Mutating a nanobody against an ABC transporter substrate-binding protein

Target, from a Gammaproteobacteria bacterium: MATALESKALFLNDRESYFTAIEADLESFVDFTAVANVVMARYAADATPAQTQRFATILKTTLTRFYGASLVSYNGEELVFLPNPNPSDDPRADTVVSMELRGDINLQLRYQMFITDEDTWKLKNLSLAGINLGRQYYSQFSALMTEHDNDIDAVLDNWR

Starting nanobody: QVQLVESGGGLVQPGGSLRLSCAASGSDSPFFIMGWYRQAPGEQRESVASMSQFGNTNYADSVKGRFTISRDNAKNTVALQMNSLKPEDTAVYYCHAILFFLIFVKHYWGQGTQVTVSS

Computed backbone of the complex, before any changes:
């Protein structure tokens, strides 16, 4: 995401091209299918591959469009890696990368990384200040499942 | 440009109540966390209360049970209901907001509003 300042002119002149570029950058380090499975949690087994892929696209588009405009004025903040107190012996095991935003106040970020079948490390979940986003979105998914009588397509139609 | 504007501070007797409000403008995105910090003269700024966009709350131990934070995400506002106020609650209270997207995190601060609890 180091291209936000370089993309300011694109945002001002061609917003669709700007958002497409942001989505491409996100795809390089976020696995939105893995994110979708994390968010659906126990309901993931009830989803068809097509439903999972549809949800992954919804999550990507929603996050990009909703938050992408905020990146135009981003000036960067100091992020510092924190040591892993319990490193795995398996170099391919899922890994939590901990970082701290340093400044007037300090905030902890935790990134849940995994290695794909293509031998690339990608993000599937994260936490900021102790708030796990996957868990929060699971609560939203679960509430919609209850509201729509466990109809996954209806949940996806109403995802916000 | 994001701006945070506080209101509701003032002078109150011990045991009294005040309600602080903060309105945020300049962002179409919901703030990940909104909350309140305070700073007394000669002291470090300390967290008082915060609420995430999902409703998760945190309170300083010194205010638990006396202060209640609330948010209206649609209006980008946060409020702090302060009951049973004590002299040690005297401080400048600052509205705080965090905008967050993956590795992009930005803090915003209001200018502060004075709360004085005095006999």
């Amino acid at each position: 995401m180091a291209t936000a300042l370089e993309s300011k002119a694109l945002f001002l002149n061609d917003r669709e091209s700007y958002f497409t570029a942001i989505e491409a950058d996100l795809e390089s380090f976020v696995d939105f299918t893995a994110v979708a499975n994390v968010v659906m949690a126990r309901y993931a087994a009830d989803a068809t591959p097509a439903q999972t892929q549809r949800f992954a696209t919804i999550l990507k588009t929603t996050l990009t469009r909703f938050y992408g405009a905020s990146l135009v004025s981003y000036n960067g903040e100091e992020l510092v890696f924190l040591p892993n107190p319990n490193p795995s012996d398996d170099p391919r095991a899922d890994t939590v990368v901990s970082m701290e935003l340093r400044g007037d106040i300090n905030l902890q970020l935790r990134y849940q990384m995994f290695i794909t079948d293509e031998d690339t490390w990608k993000l599937k979940n994260l936490s900021l200040a102790g708030i796990n986003l996957g868990r929060q979105y699971y609560s939203q998914f679960s509430a919609l499942m209850t509201e729509h009588d466990n109809d996954i397509d209806a949940v996806l139609d109403n995802w916000r | 440009q994001v701006q945070l504007v506080e209101s509701g501070g003032g002078l109150v007797q011990p045991g009294g109540s005040l309600r602080l409000s903060c309105a945020a403008s300049g962002s179409d995105s919901p703030f990940f966390i909104m909350g309140w910090y305070r700073q007394a003269p000669g002291e470090q700024r300390e967290s008082v209360a915060s609420m995430s966009q999902f409703g998760n709350t945190n309170y300083a131990d010194s205010v638990k049970g006396r202060f209640t934070i609330s948010r209206d995400n649609a209006k980008n506002t946060v409020a702090l209901q302060m009951n049973s106020l004590k002299p040690e609650d005297t401080a400048v209270y600052y509205c705080h907001a965090i905008l967050f997207f993956l590795i992009f995190v930005k803090h915003y601060w209001g200018q502060g509003t004075q709360v004085t609890v005095s006999s």

The site is largely hydrophobic. The target's helices supply F66, Y67, S70, L71 and L133, its strands supply I105, L107, L109, Y111, L126 and L128, and a loop carries Y74 to E77. The nanobody covers it mainly with CDR3, helped by CDR1, CDR2 and the framework.

All structures and binding changes here are computed, not measured. Numbering is sequential along each chain, with no antibody scheme. Each round mutates the parent, the best nanobody so far, and residues are the nanobody's unless marked as the target's.

Round 1. What do I33F in CDR1 and I98V in CDR3 do together?

Result: The ranking hardly moves, and the parent stays. F33 keeps the contact with target I131 and adds L128 and A129, while the shorter V98 still reaches target L107. Both positions remain hydrophobic, which may explain the tolerance.

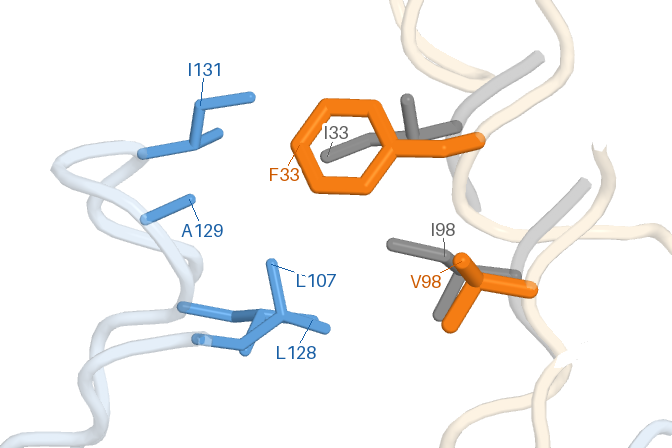
I33F/I98V beside target L107, L128, A129 and I131, with old side chains gray, new ones orange and target residues blue. Here and below, any dashes link polar atoms that lie close in one sampled model; some don't hold up in repeat predictions, and the text doesn't count them.

Round 2. How does F100E in CDR3 fare?

Result: It is predicted to impair binding severely and is dropped. F100 nestles among target L109, L126, L128 and L133, whereas the mutant cannot be placed reliably. Burying a carboxylate among leucines, with nothing to offset its charge, is probably too costly.

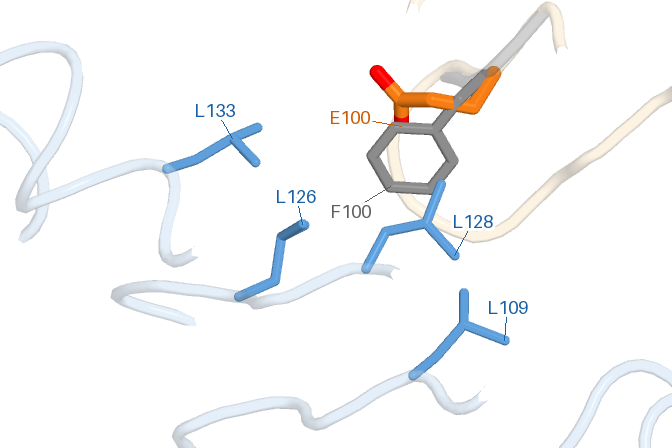
F100E overlaid on the parent's pose, with target L109, L126, L128 and L133.

Round 3. What is the effect of F32L in CDR1?

Result: The mutant ranks lower, so F32 stays. Phenylalanine spans target L128, I131 and L133, but leucine loses I131. This patch seems to need the ring's breadth as well as its hydrophobicity.

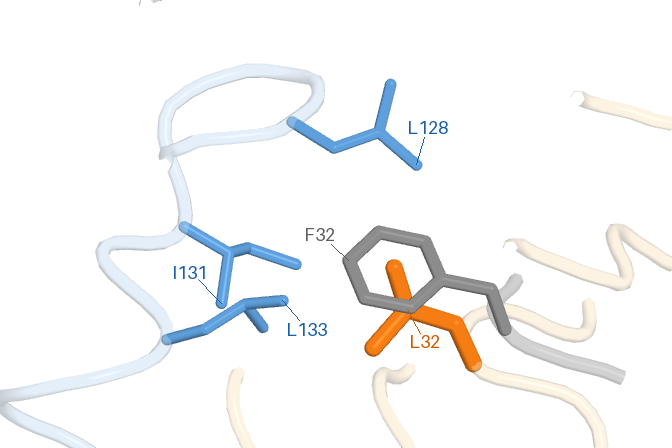
F32L with target L128, I131 and L133.

Round 4. What follows from P30V/I33K/N56Y/I98E, spread over all three CDRs?

Result: Predicted binding is far worse, and the set is discarded. No dependable pose emerges. In the parent, P30 rests against target F66 and Y67, N56 skims target I131 and Q136, and I33 and I98 meet target I131 and L107. Charging those two hydrophobic contacts is a plausible cause, though no mutation is isolated.

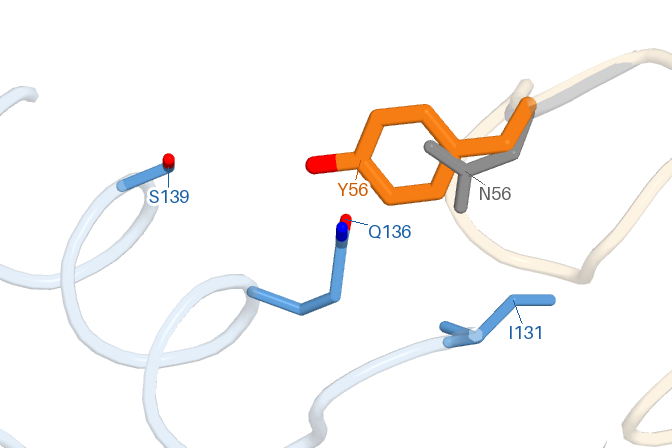
N56Y overlaid on the parent's pose, with target I131, Q136 and S139.

Round 5. What does F101V in CDR3 do?

Result: It is expected to enhance affinity and becomes the parent. F101 reaches target L26, L63, Y67 and L71, while V101 lies against just F66 and Y67. Elsewhere, V2 and G26 pick up target Y74. The compact side chain may let the nanobody settle more comfortably against the helices.

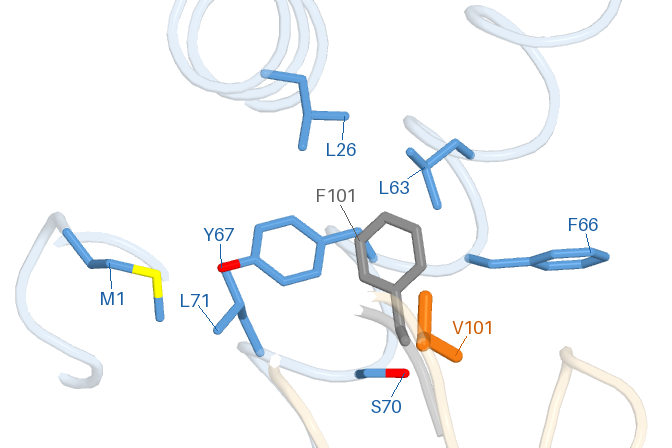
F101V with target L26, L63, F66, Y67, S70 and L71.

Round 6. How does the CDR3 pair F100I/L102N compare?

Result: It ranks far lower and is set aside, with no trustworthy pose. F100I removes the ring from the target's leucine cluster, and L102N puts a polar amide where leucine meets target F29 and Y67. Either could be responsible.

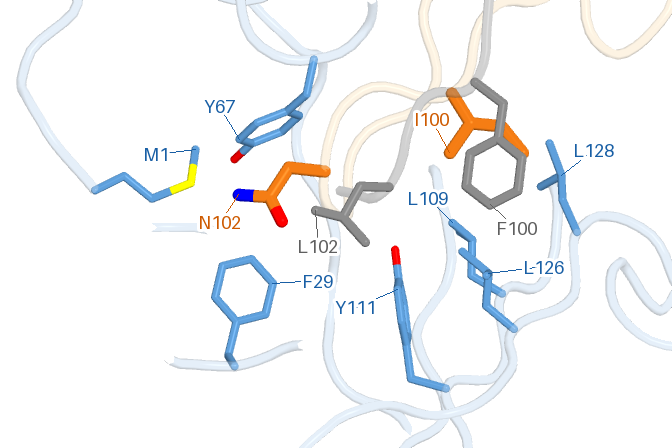
F100I/L102N overlaid on the parent's pose, with target F29, Y67, L109, Y111, L126 and L128.

Round 7. What happens with I103T/H107N in CDR3?

Result: The pair is predicted to improve binding and is carried forward. T103 keeps its contact with target Y111 and hydrogen-bonds to target Y67, which isoleucine could only lean on. N107 gives up target L101 and L107 but retains I105 and the backbone hydrogen bond to E77. Smaller polar residues may suit these spots, but their shares cannot be separated.

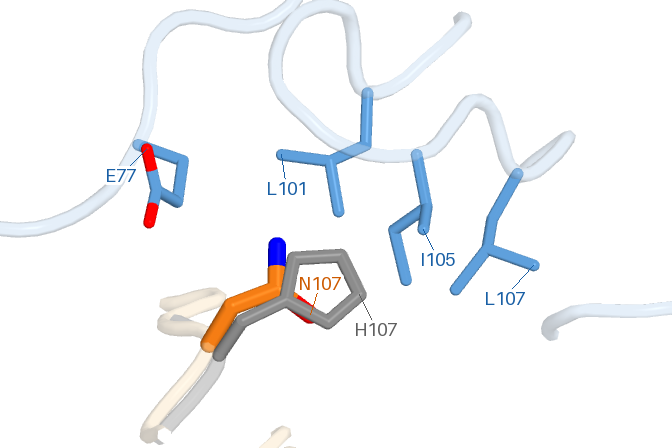
H107N with target E77, L101, I105 and L107.

Round 8. What does V101F do in this background?

Result: The reversion is predicted to bind worse, so V101 remains. The ring adds target L63 to F66 and Y67, but L102 loses target Y67, F104 loses target G76, and V105 loses its backbone hydrogen bond to target E77. Bulk here appears to unseat the rest of CDR3.

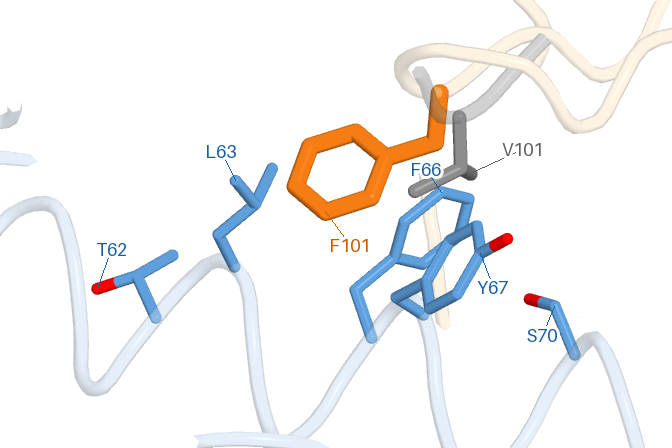
V101F with target T62, L63, F66, Y67 and S70.

Round 9. Where does D28E/S29V/V101F/T103V rank?

Result: It ranks lower and is not kept. In CDR1, E28 makes no lasting contact, while V29 adds target Y67 to F66. V103 cannot form threonine's hydrogen bond to target Y67. F101 reaches target L26, L63 and L71, and L102 and F104 again lose contacts. Round 8 suggests that V101F could account for the decline.

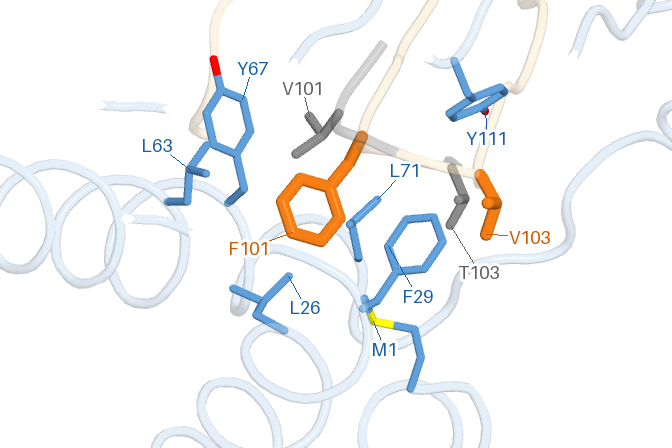
V101F/T103V with target L26, F29, L63, Y67, L71 and Y111.

Round 10. What comes of F100M/V101L/T103L/N107K, all in CDR3?

Result: The set is expected to reduce affinity sharply, and the parent stands. M100 loses target L109, L101 adds target S70, and L103 trades the hydrogen bond to target Y67 for contact with F29. K107 forms salt bridges with target E77 and D104, yet these do not rescue the design. Poorer filling of the leucine cluster is one possible cause.

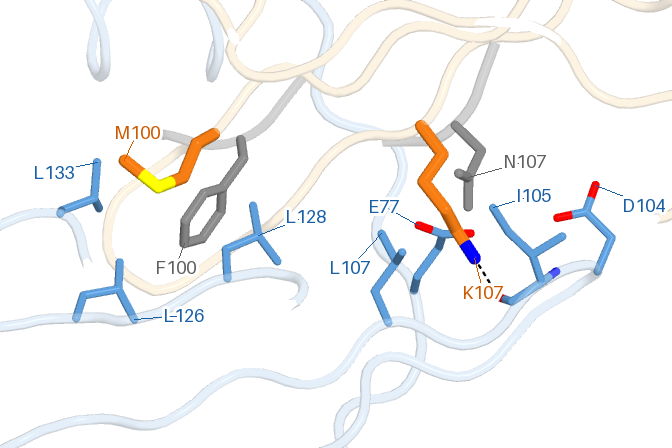
F100M/N107K with target E77, D104, I105, L107, L126, L128 and L133.

Round 11. What does S29V do alone?

Result: Predicted binding is essentially unchanged, and the mutation is not adopted. Valine touches target F66 just as serine does, so the hydroxyl seems dispensable.

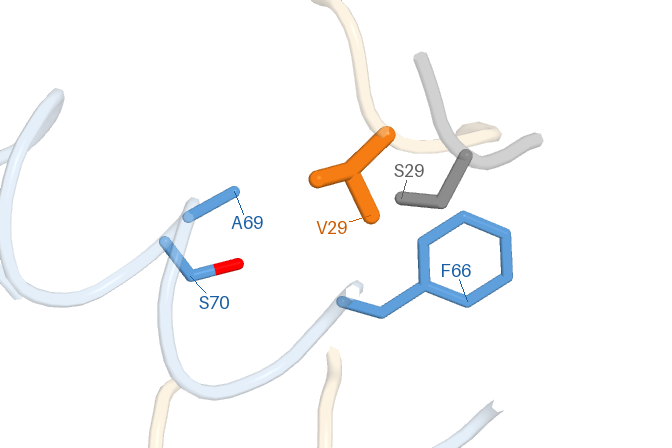
S29V with target F66, A69 and S70.

Round 12. How does D28E/S29V/F31P/F104H perform?

Result: It ranks higher and becomes the parent. F104 in CDR3 merely rests on target S70 and G76. H104 hydrogen-bonds to the side chain of target S70 and the backbone of S70, Y74 and G76, and also contacts L71. In CDR1, V29 shifts to target A69 and S70, E28 only grazes the target, and position 31 stays out of contact. T103 loses its bond to target Y67. Histidine, a ring that can donate and accept hydrogen bonds, is the likeliest contributor, but it is not tested alone.

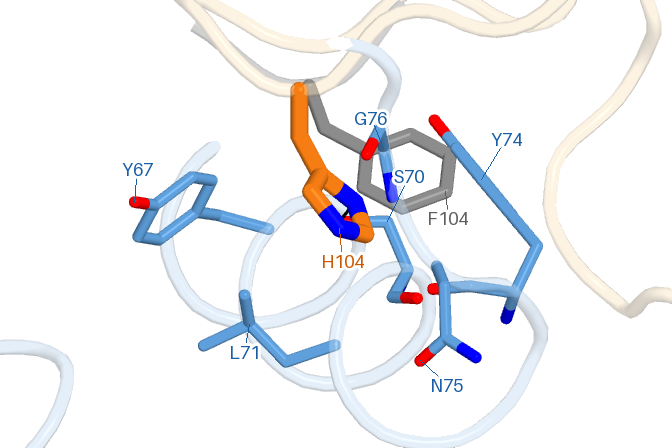
F104H with target Y67, S70, L71, Y74, N75 and G76.

Round 13. What is the outcome of I98L/V101F/L102I/T103I in CDR3?

Result: The variant is predicted to bind far worse and is discarded. L98 gains target L128, but F101 loses target F66, I102 loses target Y67, and I103 slips from target Y111. Every new residue is hydrophobic, so shape is the probable problem, with V101F a suspect from earlier rounds.

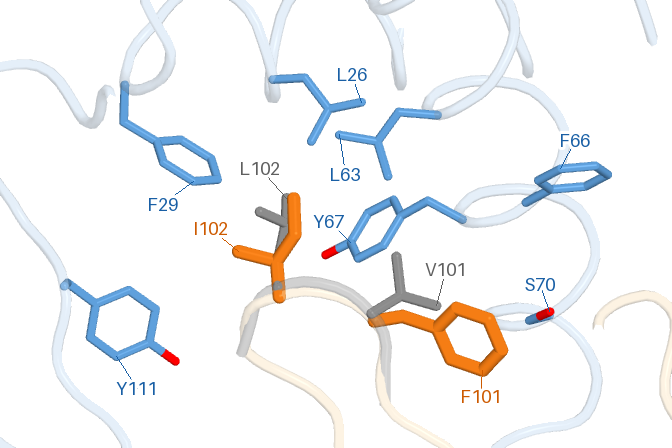
V101F/L102I with target L26, F29, L63, F66, Y67, S70 and Y111.

Round 14. What do T103V/Y108V in CDR3 change?

Result: The pair ranks about level, and the parent is retained. V103 meets target Y111 as the similarly shaped threonine does, suggesting that this parent does not need the hydroxyl. Y108 only brushes target Y74, so V108 has little to lose.

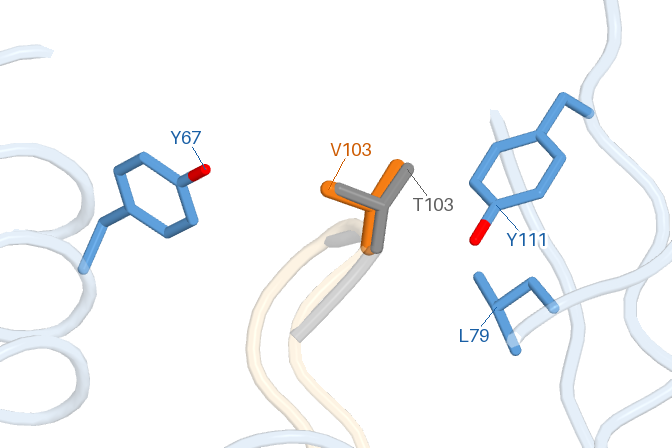
T103V with target Y67, L79 and Y111.

Round 15. How does F32S/V101G/V105I/K106G fare?

Result: It is predicted to impair binding and is dropped. S32 largely leaves the target's L128, I131 and L133 patch, G101 scarcely reaches the helix, and G106 gives up target Y74 and E77. I105 gains target L79 and L107 but loses the backbone bond to E77. The lost side-chain surface probably outweighs that gain.

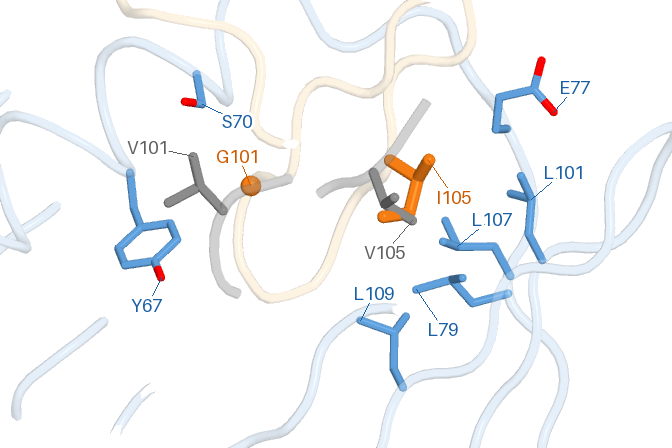
V101G/V105I with target Y67, S70, E77, L79, L101, L107 and L109.

Round 16. What does I98F do?

Result: It ranks far lower, and I98 stays. Isoleucine sits against target L107, whereas the mutant has no convincing pose. A rigid ring may be too large for the space.

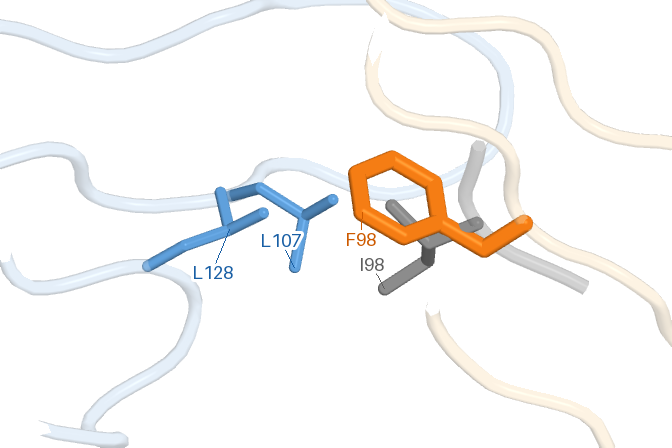
I98F with target L107 and L128.

Round 17. What about I98R?

Result: A large loss of affinity is expected, so the parent is unchanged. The model again finds no reliable placement. Arginine brings both length and charge to the contact with target L107, which seems to prefer a compact aliphatic partner.

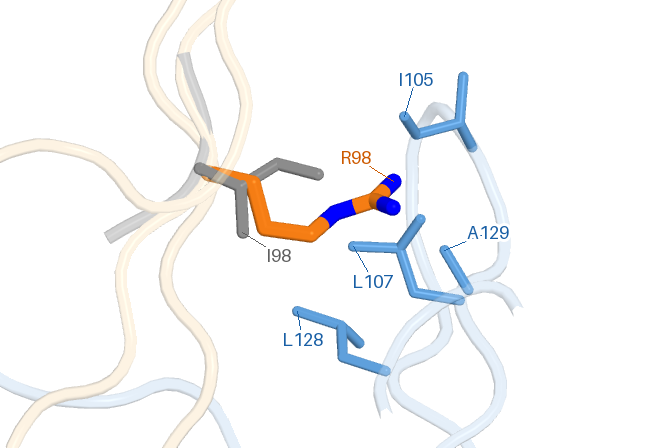
I98R overlaid on the parent's pose, with target I105, L107, L128 and A129.

Round 18. What is the effect of Y108I?

Result: It makes no clear difference to predicted binding and is not kept. The glancing contact with target Y74 disappears, as in round 14, suggesting that this position contributes little.

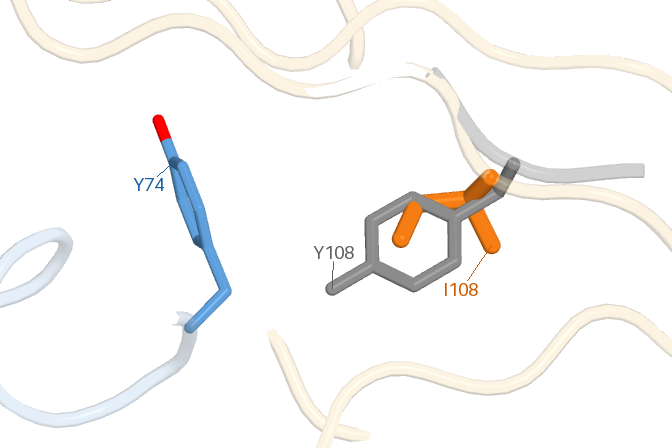
Y108I with target Y74.

The best design is the round 12 nanobody, carrying D28E/S29V/F31P/F101V/I103T/F104H/H107N. It ranks far above the start, and its interface is predicted with confidence.

Final nanobody: QVQLVESGGGLVQPGGSLRLSCAASGSEVPPFIMGWYRQAPGEQRESVASMSQFGNTNYADSVKGRFTISRDNAKNTVALQMNSLKPEDTAVYYCHAILFVLTHVKNYWGQGTQVTVSS

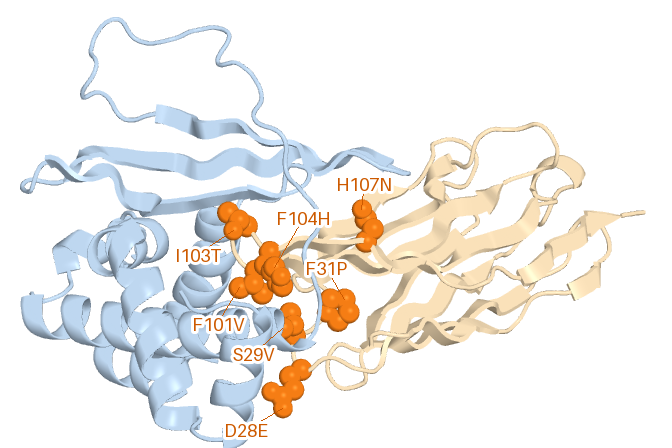
The whole final complex, with the target pale blue, the nanobody pale orange and side chains that differ from the start as orange spheres.

The predictions favor aromatic rings on the target's leucine-rich surface: F100 among target L109, L126, L128 and L133, and F32 across target L128, I131 and L133. They favor compact aliphatic residues at 98, against target L107, and at 101, where valine outranks phenylalanine beside target F66 and Y67. The best design also keeps L102 against target F29, L63 and Y67, and threonine at 103 against target Y111, where valine appears to serve as well.

Along the target's stretch from S70 to E77, the favored design relies on hydrogen bonds from H104 and the backbones of V105 and N107, although H104 and N107 each arrive with other mutations. Positions 29 and 108 look tolerant. The predictions argue against charge at 98 or 100, a ring at 98 or 101, and a smaller side chain at 32, and they give no support to adding contacts at the expense of the fit of neighboring residues.